Designing a nanobody against a Geodermatophilaceae protein

The surface this nanobody covers is mostly helical, with acidic side chains set among leucines and alanines. It belongs to a mycothiol-dependent maleylpyruvate isomerase metal-binding domain-containing protein from Geodermatophilaceae.

The target sequence: MSASFPSLHELERTALAELLADLGPDAPTCCAGWTTAHLAAHLAVRDRRPDALPGYGLELLPGGEKLAWWSHRLEERMRTSTPYAEVVDQVLSGPPSWSPMALPAAAKAFNVSEFVVHHEDVRRAQPGWEPRELTREDQDALWASLGLYARRAAGKRGLVLRRSDVPDAEQRFGAGGRTVTGEPLELLLWVAGRREVARVDLA

The starting nanobody: QLQLVESGGGLVQAGGSMRLSCAASGSISALKMGWHRQAPGKQRELVAAINALGTEYDDSVKGRFTISRDNTKNTVYLQMNSLKVEDTAVYYCARLRPEYSPRPDYWGQGTQVTVSS

The predicted pose of the binder on its target:
């Protein structure tokens, strides 16, 4: 192949930024209490403020509420002090080279999940939204990216994820517990806490 | 709502060149933009599109037309070279619907391009 193709993360980042620009700052999202302005600021801060990152990963630990508070403060400053179109341009541009979110494969794995989930957070909040069709290759990439979200969702009880688009394919986390069945995109949404809009079967 | 105003159309002889401009009333950097055309009695067709990832062209214009933009001027351009009589149409600048947006495509008033033999 003689041409470079955008990665799933790059396609999803661009599609989400285009959708955010199209909808404007006051459209709903599936994130409770967030409009598109809140979500755009979150994404820009995530890319550009490493001091926000502990509040995203460590908020459930003792003292983590203070870390979450700081992350929220940075997001509020971005949302209220930067014109929305500029915030969306920052989302589109992605992290600067010095940002932890610009690190190669590990950051790309996290960025795939982050942008796919938040793209659905915007899409599924709009009136008349419809499920989208992803290629088998994209579903495989999402299937491979479930790990961190799924381990957190499994907790002490465990979790079995079964992808419905491939016979007999599953991933097991912990000792057992619930079985959740659906396409990899839907499984990702479910383990990421978007359970009211995720289209899965529970066993 | 973003306003789109096309300019630069007119009469040109076959083999000639013409540059269309589309001035937008606000930022286009994060938008998918493009040009459609509609010849008399025909359906509107996409000619070229541009977003942050690149450009896309209809096969009938590849190598002859170039879409570009200047985000600092909020302007999209269509450079048309080696024009043919079959390129005669009304050309519309458009904000192309992002995949999964509930809002349809929308476009300006159009500018007539007439290619004489």

All structures and changes in binding here are computed, not measured. Residues are numbered sequentially along each chain, not by an antibody scheme. Each candidate is built on, and compared with, the best design so far, called the baseline.

1. P98, in the binder's CDR3 loop, rests against target E18, L19 and D22. Is binding enhanced by P98→A? Yes, it is predicted to be enhanced. Alanine touches the same residues, and binder S27 gains a hydrogen bond to target D89. Removing the proline ring may let the loop settle better against the helix. This candidate becomes the baseline.

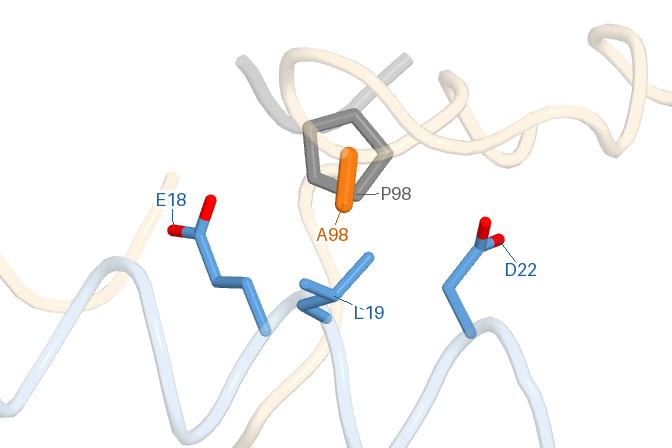
P98→A beside target E18, L19 and D22, with the old side chain gray, the new one orange and target residues blue. Each close-up shows one of several predicted models, with close polar atoms joined by dashes; only those that persist from model to model count as bonds in the text.

2. R103 in CDR3 leans on target D22 and hydrogen-bonds to its backbone. With R103→K, does the binder become less sticky? No, it is modelled as about equally sticky. Lysine makes the same kinds of contact with target L23 instead, while binder S27 loses its bond to target D89. One long, positive side chain seems to serve as well as another. The baseline stays.

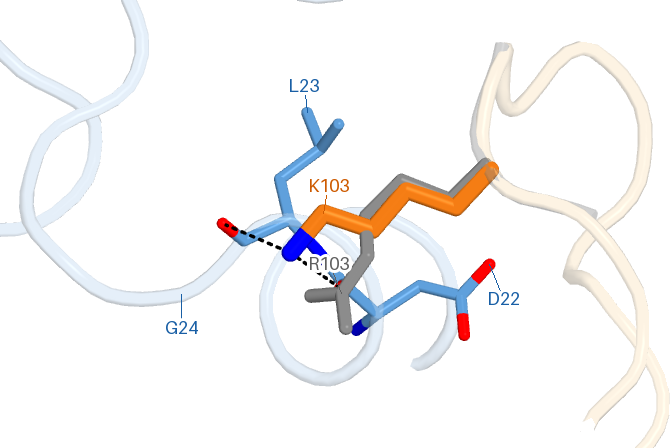
R103→K beside target D22, L23 and G24.

3. S29 in CDR1 hydrogen-bonds to target D89. Is S29→N enhancing, neutral or detrimental for affinity? Neutral, by prediction. Asparagine keeps the bond and also lies against D89, but exchanging small polar groups apparently adds little. Serine remains.

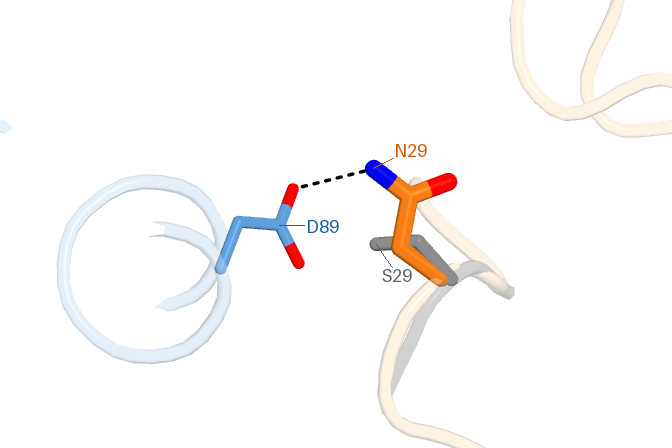
S29→N beside target D89.

4. A30 in CDR1 only grazes target A17, E18, A21, V88, D89 and L92. Would we expect A30→H to bind less well than the baseline? Yes, weaker binding is expected. Histidine presses on target A21, V88 and D89 and hydrogen-bonds to D89, but binder L31 loses its packing against A21. The ring may be too bulky for this space between helices, and it is not kept.

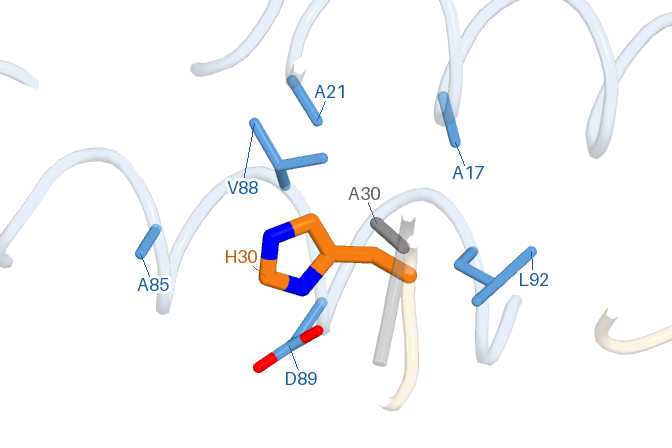
A30→H among target A17, A21, A85, V88, D89 and L92.

5. A52 in CDR2 sits against target L92. What does A52→R do to the bound state? It is predicted to destabilise it. Arginine still touches L92 and adds a hydrogen bond to its backbone, so the contacts do not explain the loss. Perhaps a large, charged group is costly beside this leucine. Alanine stays.

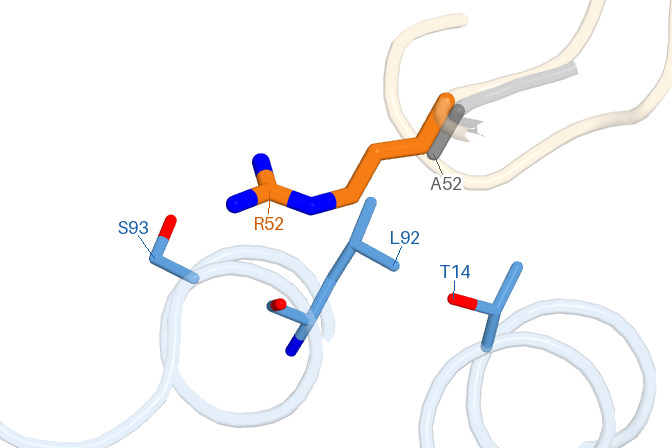
A52→R near target T14, L92 and S93.

6. Return to binder S29 and its hydrogen bond to target D89. Does S29→Y enhance binding? Yes, computed binding improves. Tyrosine gives up the bond and lies across target D89, L92 and S93, while binder L31 eases off target A21. A broad ring probably gains more by covering this surface than serine or asparagine gains from a hydrogen bond. Y29 joins the baseline.

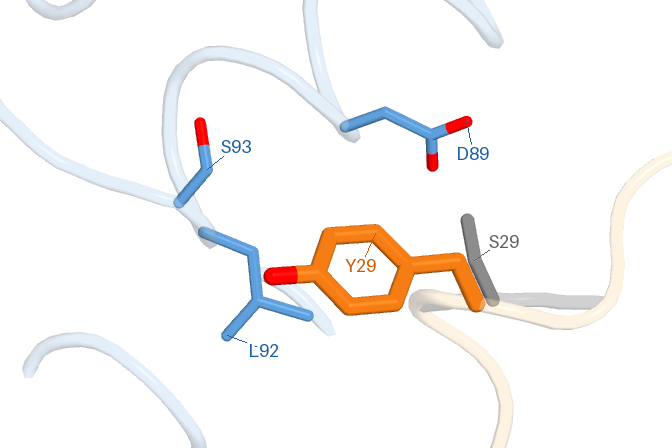
S29→Y beside target D89, L92 and S93.

7. Nearby in CDR1, S27 hydrogen-bonds to target D89. Does S27→H make the binder less sticky? No, its predicted stickiness is much the same. Histidine keeps the bond and reaches target A85 and E86, but that extra contact may be too exposed to count for much. The baseline keeps serine.

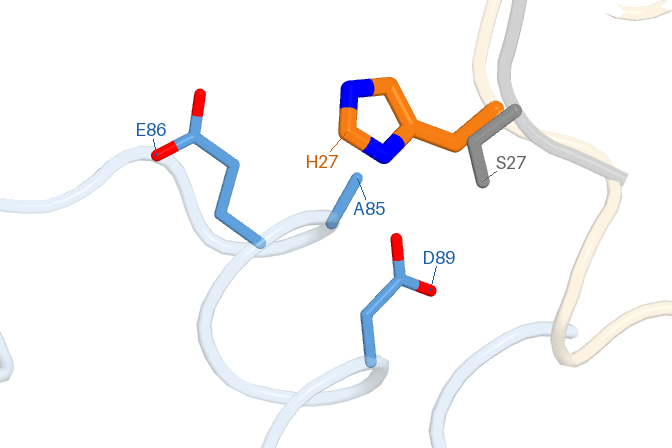
S27→H beside target A85, E86 and D89.

8. Binder A98 fits against target E18, L19 and D22, with a backbone hydrogen bond to D22. How should we classify A98→L: enhancing, neutral or detrimental? Detrimental to modelled affinity. Leucine touches the same residues, but the backbone bond disappears. So do the salt bridge from binder R95 to target D22 and the contact of binder Y100 with target R132. The extra bulk probably displaces the loop, and alanine is retained.

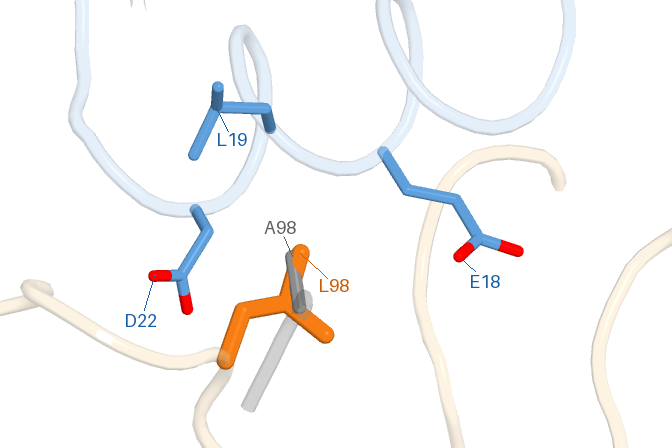
A98→L beside target E18, L19 and D22.

9. Binder A30 lightly touches the target helices, binder E99 brushes target L19, and binder Y100 lies against target H119, R123 and R132. Would you anticipate weaker binding from A30→K, E99→Y and Y100→Q together? Yes, far weaker binding is predicted. No reliable bound arrangement emerges, so there are no new contacts to interpret. Crowding at position 30 and losing the ring at 100 are plausible causes, but no single substitution can be blamed. None is kept.

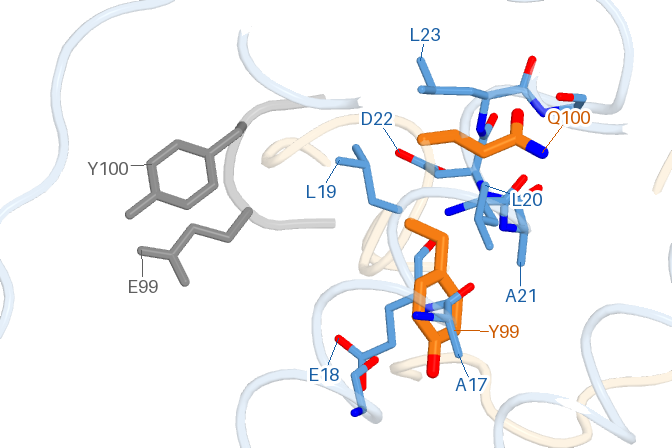
Y100→Q and E99→Y laid onto the earlier design's pose, with target residues including E18, L19, D22 and L23.

10. E56 in CDR2 and P104 in CDR3 make no lasting target contact, while binder R103 hydrogen-bonds to the backbone of target D22. How would you characterise the bound state after E56→K, R103→N and P104→N? It is stabilised in the prediction. N103 keeps the backbone bond and adds a hydrogen bond to the D22 side chain, while K56 and N104 find no steady partner. The new bond may help, but so may altered charge or loop flexibility, and we cannot separate them. All three substitutions enter the baseline.

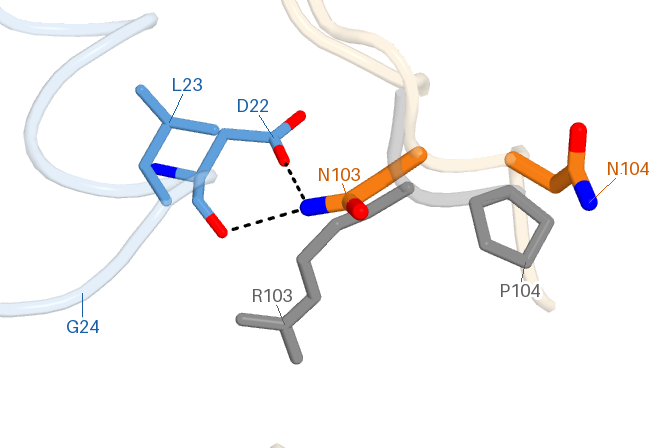
R103→N and P104→N near target D22, L23 and G24.

11. Binder Y100 still rests on target H119, R123 and R132. Is binding enhanced by Y100→I? No, it is predicted to be diminished. Isoleucine keeps R123 but otherwise meets target L19, Q126 and W129. Binder R95 trades its salt bridge for hydrogen bonds to the backbone of target A21 and D22. Binder K32 takes over from binder A98 against target E18, and binder Y29 leaves target S93. The flat tyrosine ring may help set the position of the whole binder, and it stays.

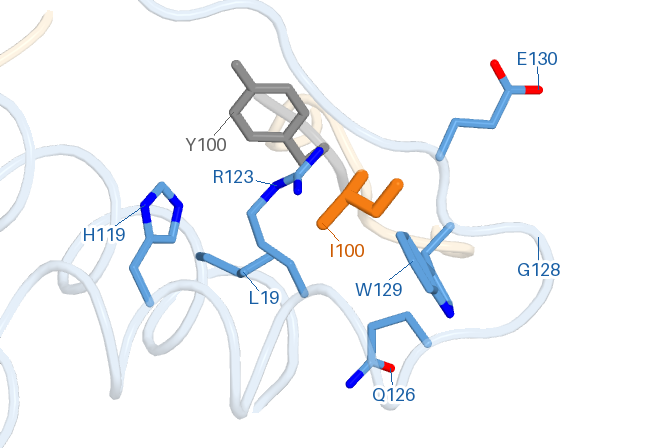
Y100→I among target L19, H119, R123, Q126 and W129.

12. Binder K32 skims target E18, binder R95 forms a salt bridge with target D22, and binder S101 touches and hydrogen-bonds to that same aspartate. With K32→R, R95→T and S101→R, is the binder less sticky? Yes, it is modelled as far less sticky. R32 settles on E18, T95 has no stable contact, and R101 reaches the D22 backbone and target L23. Binder R97 moves onto D22, binder A98 loses target E18 and L19, and binder Y100 shifts from target H119 to L19. Losing the salt bridge is a likely cost, though this candidate does not isolate it. The baseline stands.

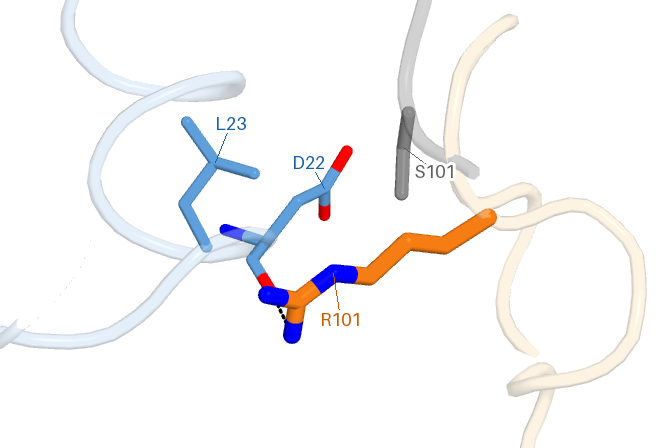
S101→R beside target D22 and L23, with the old binder laid onto the new pose.

13. Binder Y29 covers target D89, L92 and S93, binder K32 just reaches target E18, and binder A98 sits on target E18, L19 and D22. Are Y29→H, K32→N and A98→K together enhancing, neutral or detrimental? Strongly detrimental to predicted affinity. The binder can no longer be placed with confidence. Given the leucine result, a long lysine at 98 is suspect, but the other substitutions may contribute. All are dropped.

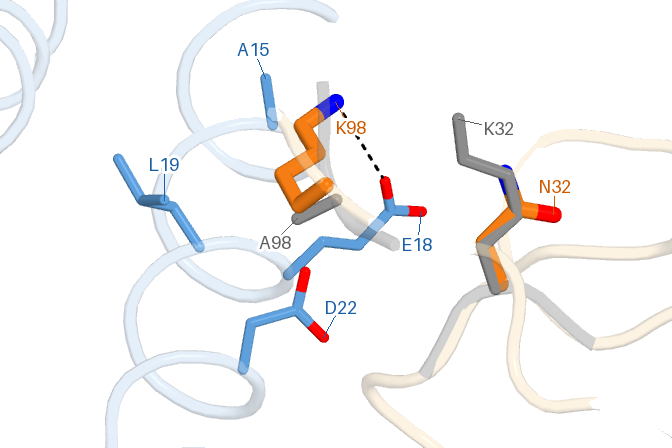
A98→K and K32→N with target A15, E18, L19 and D22.

14. Binder A98 touches the target's acidic E18 and D22 as well as L19. Should we expect A98→R alone to bind less well than the baseline? Yes, much weaker binding is expected. Arginine keeps alanine's contacts, reaches target A15 and forms a salt bridge with E18. Binder R95 gains a bond to the backbone of target A21, but binder Y100 loses target H119. Fitting so large a group here probably costs more than the charge pairing repays. Alanine remains.

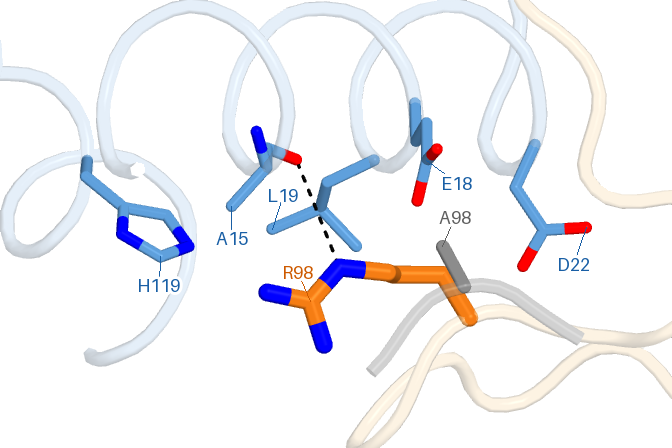
A98→R among target A15, E18, L19, D22 and H119.

15. L31 in CDR1 now makes only glancing contact with target A21. How does L31→T affect the bound state? Its computed stability is essentially unaltered. Threonine touches A21 just as lightly, binder A30 gains contact with target A17, and binder Y29 loses target S93. Position 31 seems to contribute little in this baseline, which keeps leucine.

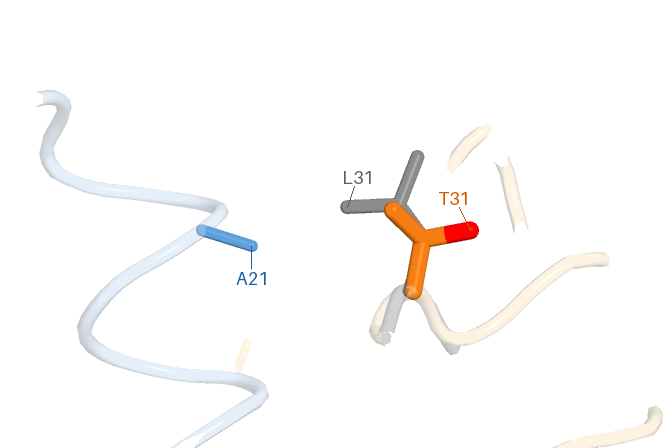
L31→T beside target A21.

16. Consider binder A98 again, lying against target E18, L19 and D22. Is binding enhanced by A98→S? No, predicted binding is greatly diminished. Serine retains L19, D22 and the backbone bond but loses E18. Binder Y100 exchanges target R132 for L19, and binder Y29 slips off target S93. Since serine is small, bulk cannot be the whole story at this position: a hydroxyl may be costly to bury where a methyl group fits. The substitution is not kept.

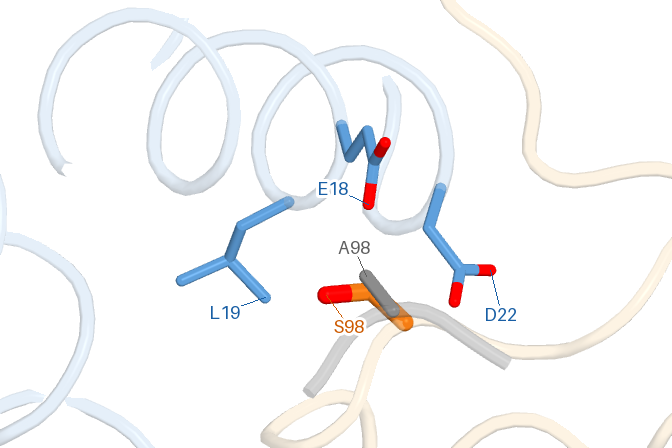
A98→S beside target E18, L19 and D22.

The best design is candidate 10, which carries S29→Y, E56→K, P98→A, R103→N and P104→N. It is predicted to bind far better than the starting nanobody, and its interface is modelled with confidence.

Its sequence: QLQLVESGGGLVQAGGSMRLSCAASGSIYALKMGWHRQAPGKQRELVAAINALGTKYDDSVKGRFTISRDNTKNTVYLQMNSLKVEDTAVYYCARLRAEYSPNNDYWGQGTQVTVSS

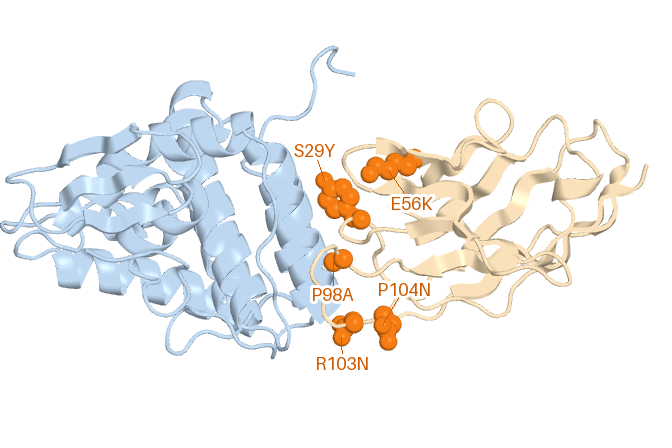
The whole final complex, with the target pale blue, the binder pale orange and side chains that differ from the start as orange spheres.

What, then, does this target want from a binder? The predictions favour a CDR3 that surrounds target D22, with a salt bridge from R95 and hydrogen bonds from S101 and N103, although N103 was tried only together with K56 and N104. They favour a residue that is both small and nonpolar at binder position 98, and tyrosine at 100 against target H119, R123 and R132. In CDR1 they favour tyrosine at 29, spread over target D89, L92 and S93. CDR2 completes the modelled interface, with N51 bonding to target E18 and L53 resting on target P6, L11 and T14, though neither was varied.

Binder positions 27 and 31 tolerate the substitutions tried. The predictions advise against replacing the binder's alanines at 30, 52 and 98 with bulky side chains, or placing a polar group at 98, even where a new hydrogen bond or salt bridge is on offer.